Mutational analysis of a minibinder against a phospholipid transport protein

The target is the phospholipid transport system substrate-binding protein from Nevskiaceae.

Target sequence: MLGLKTISRYALTALALLGFALAAQAAPSPDEVVKSTSSALQADIRQNIKKYQADKSAFYAMVNDRGSSAFDTAYITKVILGTHLKEASPEQLKQFEVAFKDMLIHNYADTLLQYYDSVDIEVKPARPEADGKRASVDAVIARKDGKPPIPLTFSMRNSDGNWKVWDIKAENISIVLNFRTQMDAEIKASNLASVIERLQSGKLDVKNEAAAAGSK

Starting binder sequence: SAFSALNRALYNLIQVIMDPDDDSYDRLARAIRRQMRQTRNPAVRAQLRRQLRAVQRRHRRYQEAERRR

Co-folded model of the target and the binder:
């Protein structure tokens, strides 16, 4: 029977579109970071699509490099670990950050490659917070398949003069809160070292887990 | 495990966004309830409860829109 693999990939495509840093921006605004990052990612994939389809390792390396520039992964790690941050060594923090990023890439980057040309992102002016160090950027994923647009909100943080993403809300559901909740439960059920090891081994298989679990 | 619960919640969120139907909304609500069972932190549970209510409101709006077709 035909695979009904639904389009779980539009939200992941939106997340991956954030993976670019523009070389020319001395102090770009938060909304400029979001818009230029997504445009550059789409252009890179469009220009190199056959290379990336033939060599997934090259694609994953590109996504990893641009993700490191666009996302505040060190800060995201601290937020996700929450109360467990105090028990983490500097080495464990780095191991978690790397393992978490690798897990996201290996589970979700292929969706970006499949749908990069199927969406446009419409980015609104940033809404700065009073401290000048944080801002929100609302955006809409406009779908070329005619389905309703997908609203997103990017939480931005200024890290040493560079605006970077530290959270995304899709349909008003925070991605970072969901990861924080899961990591809290996993660390409490075992320990931080074990969770890092499981992340490193790639034991989070989204597609197979969801298909097998169908009920309950 | 909480890893399984997160994976289901993320996958089901994507399904609701990309291809909504009654089953996808039901799966997402169940996955959020599962996440609530995996945490003892009251503040985190309260945030998940607010997310569950938002999902339920969207499900009703989807059903209303389908009836107008």
């Amino acid at each position: 029977m035909l695979g009904l693999k639904t389009i779980s990939r539009y939200a992941l495509t939106a997340l991956a579109l954030l993976g670019f840093a523009l070389a020319a921006q001395a102090a770009p605004s938060p909304d400029e970071v979001v818009k230029s990052t997504s445009s550059a990612l789409q252009a890179d994939i469009r220009q190199n699509i056959k290379k990336y389809q033939a060599d997934k390792s090259a694609f994953y390396a590109m996504v990893n490099d641009r993700g490191s520039s666009a996302f505040d992964t060190a800060y995201i790690t601290k937020v996700i670990l929450g109360t467990h941050l105090k028990e983490a060594s500097p080495e464990q923090l780095k191991q978690f950050e790397v393992a978490f990023k690798d897990m996201l890439i290996h589970n979700y980057a292929d969706t970006l490659l499949q749908y990069y040309d199927s969406v446009d992102i419409e980015v609104k002016p940033a809404r700065p917070e009073a401290d000048g160090k944080r801002a929100s950027v609302d955006a809409v994923i406009a779908r070329k398949d005619g389905k309703p647009p997908i609203p997103l909100t990017f939480s931005m943080r200024n890290s040493d003069g560079n605006w970077k993403v530290w959270d995304i809300k899709a349909e008003n559901i925070s991605i970072v809160l969901n990861f924080r909740t899961q990591m809290d439960a996993e660390i409490k059920a075992s320990n931080l070292a074990s969770v890092i090891e499981r992340l490193q081994s790639g034991k989070l298989d989204v597609k197979n887990e969801a298909a097998a679990a169908g009920s309950k | 495990s909480a890893f399984s619960a997160l994976n289901r919640a993320l996958y089901n969120l994507i399904q609701v966004i990309m291809d909504p139907d009654d089953d996808s909304y039901d799966r997402l609500a169940r996955a959020i309830r599962r996440q609530m069972r995996q945490t003892r932190n009251p503040a985190v549970r309260a945030q998940l409860r607010r997310q569950l209510r938002a999902v339920q409101r969207r499900h009703r709006r989807y059903q209303e829109a389908e009836r107008r077709r």

All structures and binding outcomes here are computational predictions rather than experimental measurements.

1. The first design makes Ala2Gln, Leu6Arg and Ile17Ala in the binder's first helix and Asp19Tyr in the following loop. The starting binder has no reliable placement on the target, so the original residues have no assignable contacts. This variant is predicted to bind worse than the start. It is also unplaced, leaving the loss of two hydrophobic side chains as only a possible cause.

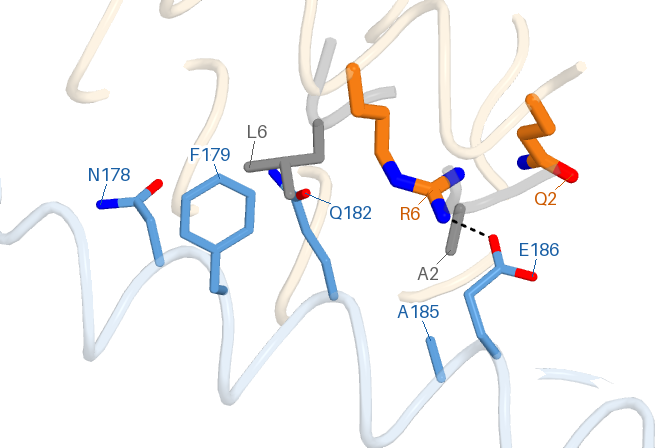
Leu6Arg and Ala2Gln near target Phe179, Gln182 and Glu186, with old side chains gray, new ones orange and target residues blue. Dashes in these pictures mark polar contacts in a single prediction; the discussion ignores those that don't recur across predictions.

2. Gln15Tyr and Ile17Lys, in the first helix, accompany Arg34Glu in the second, again replacing residues without known partners. Their computed effect is to weaken binding relative to the start. No dependable pose emerges, so contacts cannot explain the result.

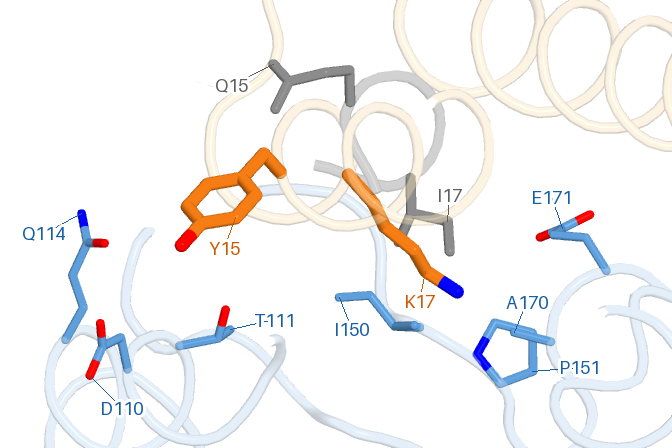
Ile17Lys and Gln15Tyr, with target Thr111, Ile150 and Ala170.

3. Asn7Ser, Gln15His and Asp19Tyr exchange three polar residues of the unplaced starting binder. In the prediction, they appear to impair binding. The pose stays uncertain, and no single mutation can be blamed.

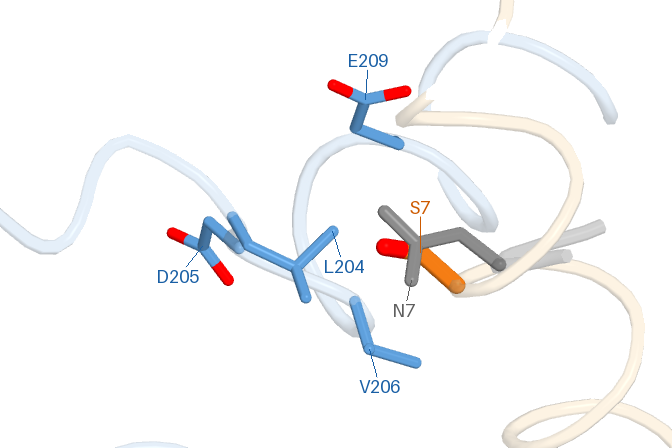
Asn7Ser, with target Leu204, Val206 and Glu209.

4. Leu6Tyr, Asn7Leu, Ile14Glu and Ile17Asp all alter the first helix, whose contacts are undefined. The variant is predicted to bind worse than the start. It too lacks a reliable pose, although replacing two isoleucines with acids plausibly spoils a hydrophobic face of the helix.

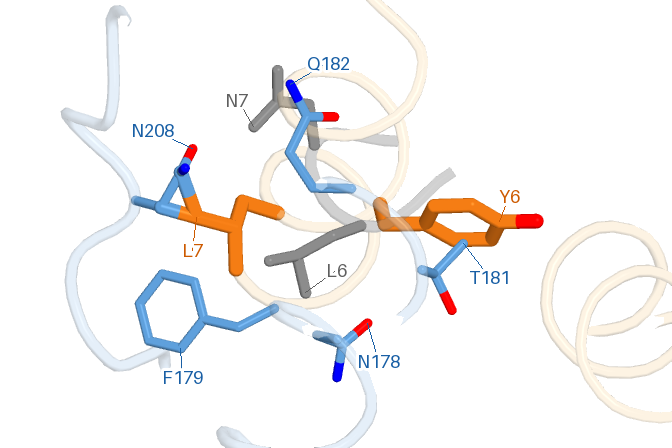
Asn7Leu and Leu6Tyr near target Asn178, Phe179 and Gln182, with the old binder laid onto the new pose.

5. Arg61Lys changes a third-helix residue with no established partner. The mutation leaves modelled binding about as it is, and the start remains the best design so far. The binder is still unplaced, and the conserved positive charge may be why so little changes.

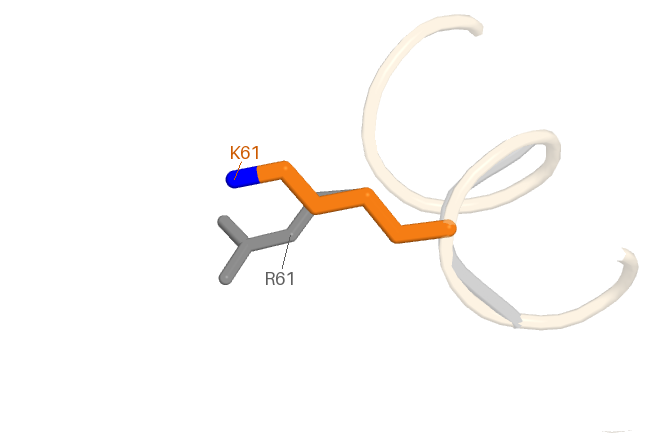
Arg61Lys, with the old binder laid onto the new pose and no target residue near enough to draw.

6. Arg8Ile in the first helix joins Gln47Glu and Arg61Lys in the third, at positions with no assignable contacts. Together they appear to improve predicted binding greatly, and all three are carried forward in the new best design so far. The binder now has a defined pose, with its Ile8 against target Glu209 and Ala210, while its Glu47 and Lys61 make no lasting target contact. A compact hydrophobic side chain may suit this patch better than arginine. Arg61Lys does little alone, but the effects of the other two mutations are not separated.

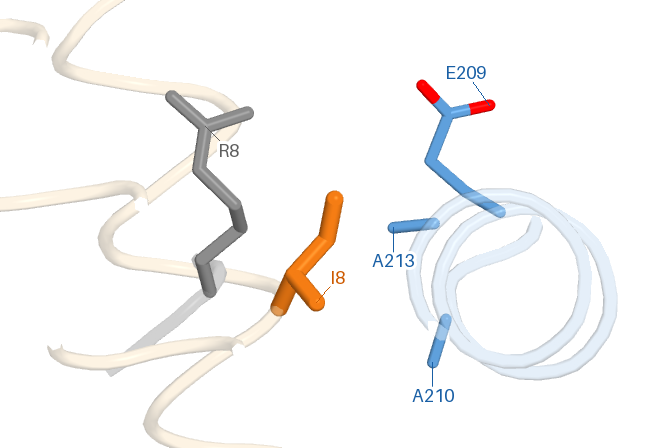
Arg8Ile, with target Glu209, Ala210 and Ala213.

7. Phe3Trp, Leu6Ala, Asn7Asp and Tyr11Arg are made on design 6. There, binder Phe3 rests on target Met183 and Leu199, and Leu6 on target Phe179 and Gln182. Binder Asn7 hydrogen-bonds to target Tyr108, while Tyr11 lies against target Tyr108, Val206, Lys207 and Ala210. The variant is predicted to bind far worse. Trp3 reaches more of the target's hydrophobic surface, but Arg11 retains only target Tyr108, the pose shifts, and binder Gln15 loses its hydrogen bond to target Thr111. The gains around tryptophan may not offset the disruption farther along the helix.

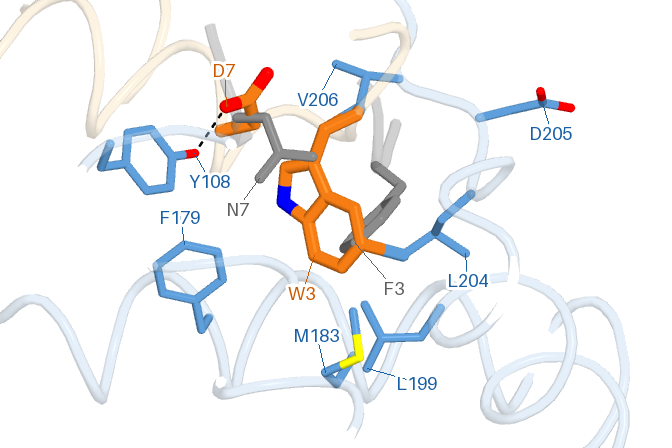
Phe3Trp and Asn7Asp, with target Tyr108, Phe179, Met183 and Val206.

8. This design combines Ala2Asp, Phe3Gly and Asp19Glu. Binder Ala2 grazes target Gln182 and Glu186, Phe3 covers target Met183 and Leu199, and Asp19 forms salt bridges with target Arg143 and Lys147. The computed effect is to weaken binding sharply relative to design 6. The defined pose disappears, perhaps because glycine removes hydrophobic packing that nothing here replaces.

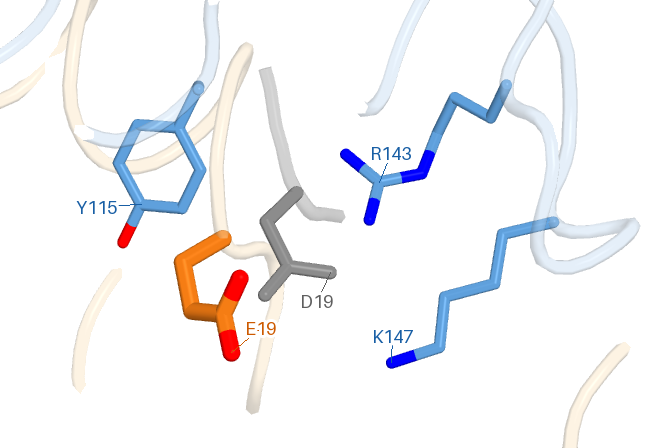
Asp19Glu, with target Tyr115, Arg143 and Lys147.

9. Ala2Ser and Phe3Ala change the same two first-helix positions, while Arg50Leu replaces a third-helix residue that hydrogen-bonds to the backbone of target Asn172. These mutations appear to impair modelled binding severely. No reliable pose remains. Alanine offers much less packing surface than phenylalanine, and a leucine side chain cannot donate a hydrogen bond, so either loss could contribute.

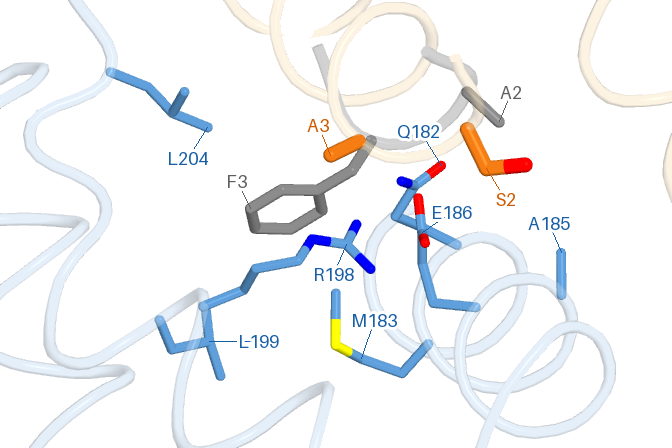
Phe3Ala and Ala2Ser, with target Met183, Glu186 and Leu199.

10. Tyr11His is combined with Gln51Arg, Arg58Gln and Tyr62Phe in the third helix. Binder Tyr11 sits against target Tyr108 and Val206, Gln51 hydrogen-bonds to target Asn178, Arg58 pairs with target Glu171, and Tyr62 rests on target Pro148. The variant is predicted to bind far worse than design 6. Its placement is uncertain, possibly because a smaller, more polar ring and the removal of a salt bridge loosen both contacting helices at once.

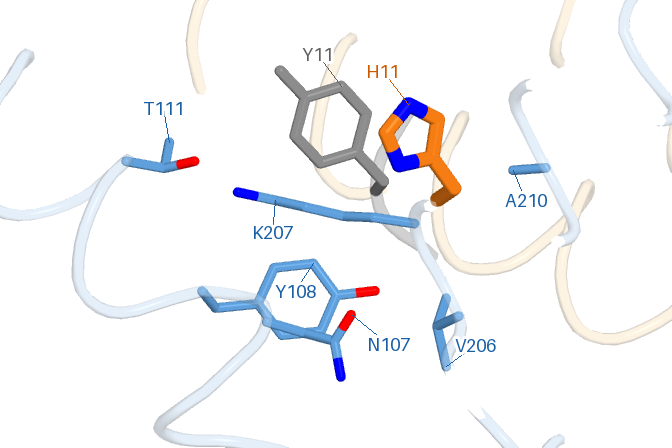
Tyr11His, with target Tyr108, Val206, Lys207 and Ala210.

11. Phe3Gly, Tyr11Lys, Met18Leu and Arg50Leu come together. They replace both aromatic contacts of the first helix, the arginine bonded to target Asn172, and a methionine that lies against target Thr111 and Tyr115. Their predicted effect is to weaken binding greatly. In a shifted pose, binder Lys11 and Leu50 have no steady partners, Leu18 keeps only target Tyr115, and the Gly3 backbone bonds to target Asn208. Losing both rings is a plausible cause, though not an isolated one.

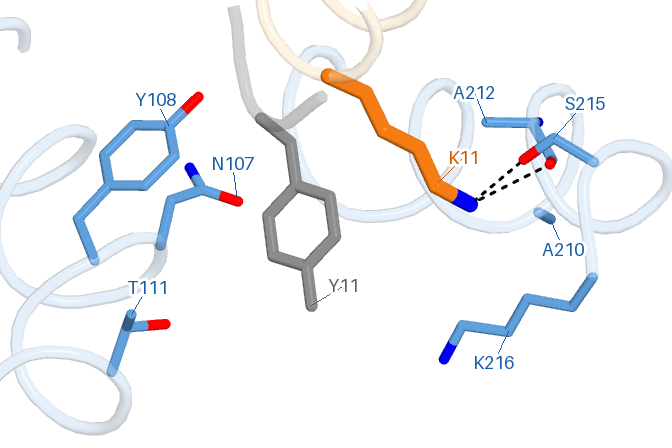
Tyr11Lys, with target Asn107, Tyr108, Thr111 and Ala210.

12. The mutations are Leu6Val, Ile17Phe, Val44Lys and Glu66His. Binder Ile17 nestles among target Ile141, Ile150, Leu152 and Ala170. Leu6 meets target Phe179 and Gln182, Val44 meets target Thr181, and Glu66 skims target Lys147 and Pro148. The set appears to impair computed binding severely compared with design 6. Val6 keeps its partners and Lys44 gains a salt bridge to target Asp184, but Phe17 misses target Ile141 and Leu152, and binder Tyr11 and Gln15 lose target Tyr108 and Thr111, respectively. The ring may be too bulky for the aliphatic site that holds isoleucine.

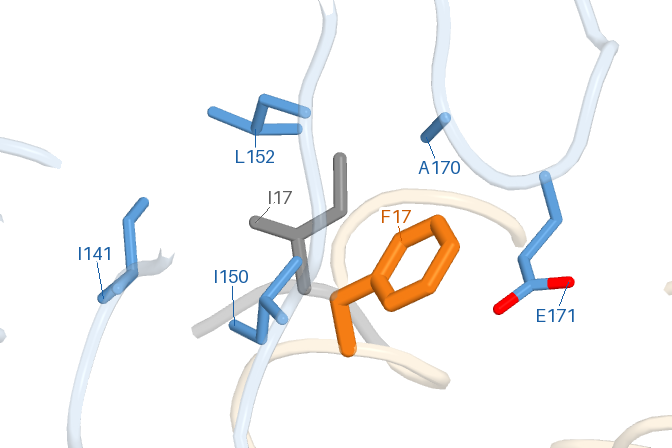
Ile17Phe, with target Ile141, Ile150, Leu152 and Ala170.

13. Phe3Lys alone replaces the ring lying on target Met183 and Leu199. The variant is predicted to bind far worse than design 6. It has no dependable pose, which suggests that this arrangement relies on hydrophobic packing at binder position 3 and accommodates a charge there poorly.

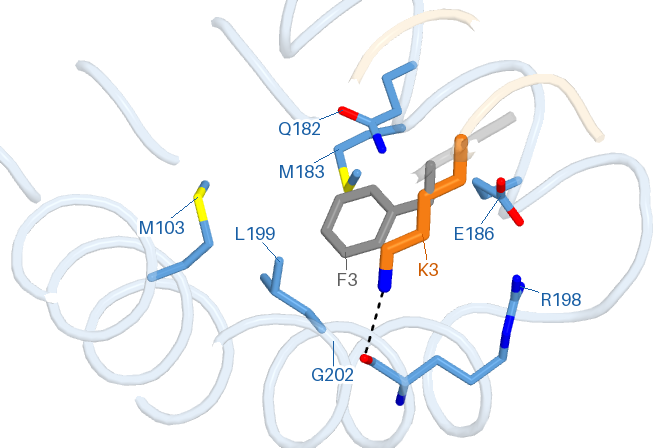
Phe3Lys, with target Met183, Glu186 and Leu199.

14. Phe3Asp is joined by Tyr62Trp and Arg69Asp. Besides the Phe3 packing, these affect binder Tyr62 on target Pro148 and the terminal Arg69, which hydrogen-bonds to the backbone of target Asp145. The modelled effect is to weaken binding sharply. The pose is again unresolved. An acid at position 3 probably suits the hydrophobic patch no better than lysine does, and binder Asp69 might repel target Asp145.

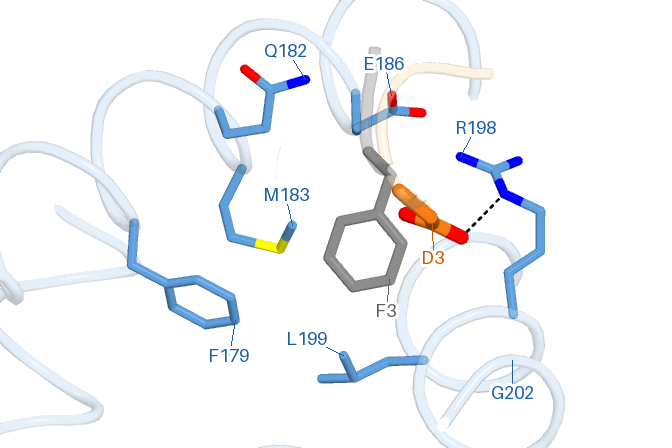
Phe3Asp, with target Phe179, Met183 and Leu199.

15. Leu10Ala shortens a first-helix side chain that contacts target Tyr108, Ile175 and Phe179. This single mutation appears to impair predicted binding severely. The binder can no longer be placed reliably, probably because a methyl group cannot fill the space among these hydrophobic residues.

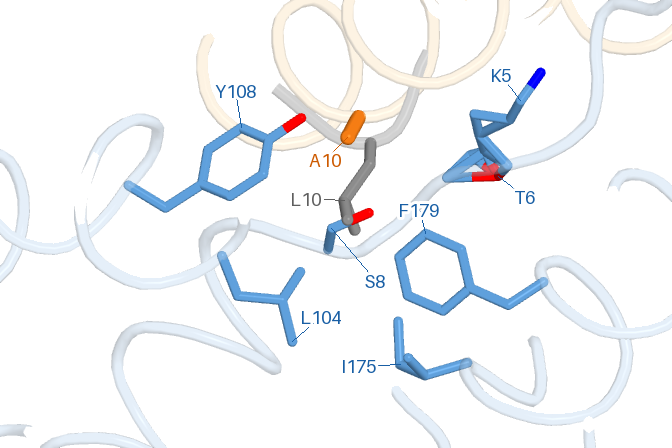
Leu10Ala, with target Leu104, Tyr108, Ile175 and Phe179.

16. Asn7Arg replaces the first-helix asparagine that hydrogen-bonds to target Tyr108. The variant is predicted to bind better than design 6 and becomes the best design so far. Arg7 keeps a backbone hydrogen bond with target Tyr108, bonds to target Asn107 and the backbones of Gly202 and Leu204, and forms a salt bridge with target Glu209. Its length and charge probably let it engage groups beyond the reach of asparagine.

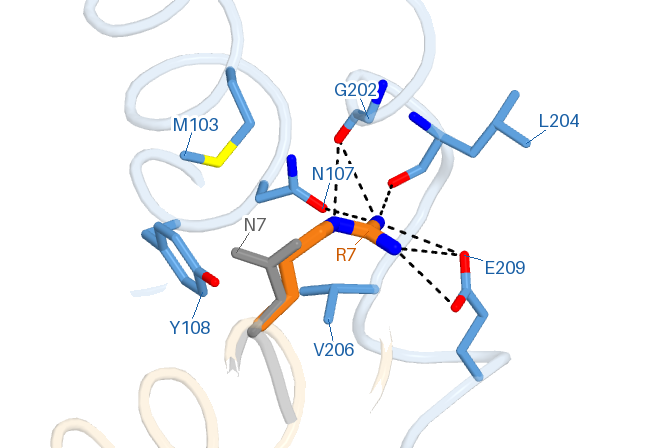
Asn7Arg, with target Asn107, Tyr108, Gly202, Leu204 and Glu209.

17. Leu13Phe, made with Arg7 retained, enlarges a first-helix residue touching target Ala170, Glu171, Ile173 and Ile175. Its computed effect is to weaken binding, so design 16 stands. Binder Phe13, Val16 and Tyr25 all lack the earlier contact with target Glu171, and binder Ile17 loses target Ile141. In this pose, the ring may push its neighbours away from the surface.

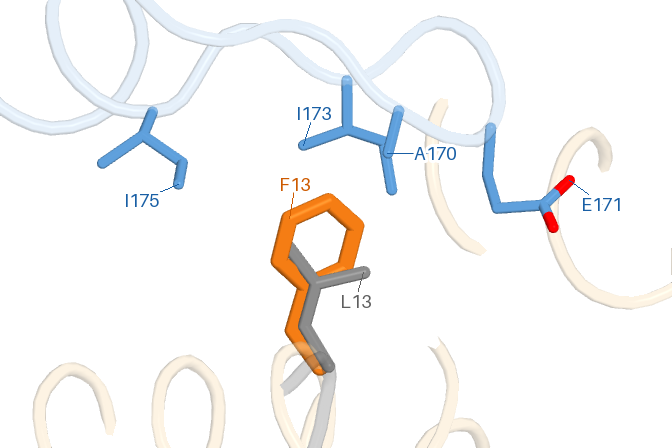
Leu13Phe, with target Ala170, Glu171, Ile173 and Ile175.

18. Phe3Gly, Leu13Phe, Met18Leu and Gln51Leu are made on design 16. Binder Phe3 rests on target Met183 and Leu199, Leu13 on the target stretch from Ala170 to Ile175, and Met18 on target Thr111 and Tyr115, while Gln51 touches target Ile173 and bonds to Asn178. The combination appears to improve predicted binding, and all four mutations are kept. The pose shifts, leaving Gly3 only brushing the surface, with Phe13 on target Glu171, Leu18 on target Tyr115 and Leu51 on target Ile173. Binder Ser1 and Ser4 gain hydrogen bonds to target Glu186, and Arg7 exchanges target Asn107 and Tyr108 for Gln182 and Glu186. This new polar network may make Phe3 dispensable, and the shift may accommodate Phe13, but no individual mutation can be credited.

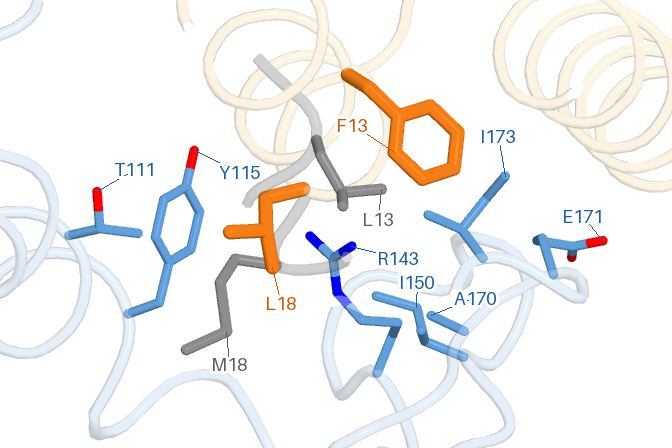
Met18Leu and Leu13Phe, with target Tyr115, Arg143, Glu171 and Ile173.

Design 18 is the best overall, with a confidently modelled interface and far better predicted binding than the start. It carries Phe3Gly, Asn7Arg, Arg8Ile, Leu13Phe, Met18Leu, Gln47Glu, Gln51Leu and Arg61Lys.

Final binder sequence: SAGSALRIALYNFIQVILDPDDDSYDRLARAIRRQMRQTRNPAVRAELRRLLRAVQRRHRKYQEAERRR

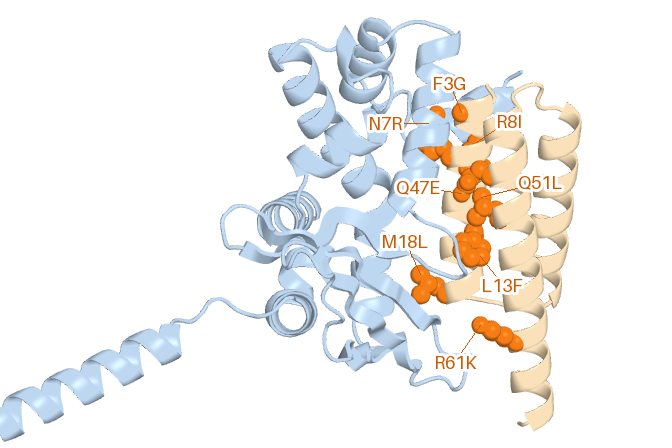
The final complex, with the target pale blue, the binder pale orange and side chains that differ from the start as orange spheres.

For this target, the predictions favor a first helix with a hydrophobic face. In the final pose, binder Leu10 lies on target Phe179, Ile8 and Tyr11 on target Val206, Tyr11 and Ile14 on target Tyr108, Ile17 on target Ile150, and Leu18 on target Tyr115. They also favor a long, basic side chain at position 7, where arginine reaches target Glu186 and Glu209. The binder's third helix places Leu51 on target Ile173 and Tyr62 on target Pro148, and gathers Arg57, Arg58 and Lys61 around target Glu171. Of these choices, Leu10 and Arg7 have support from single mutations, whereas the rest depend on modelled contacts and combined changes.

The predictions disfavor shrinking binder Leu10 and, less directly, replacing Tyr11 with polar or charged residues or Ile17 with small, charged or aromatic ones. Positions 3 and 13 depend on context: the earlier pose favors phenylalanine and leucine, respectively, and glycine and phenylalanine are favored there only as part of the combination that gives the final pose.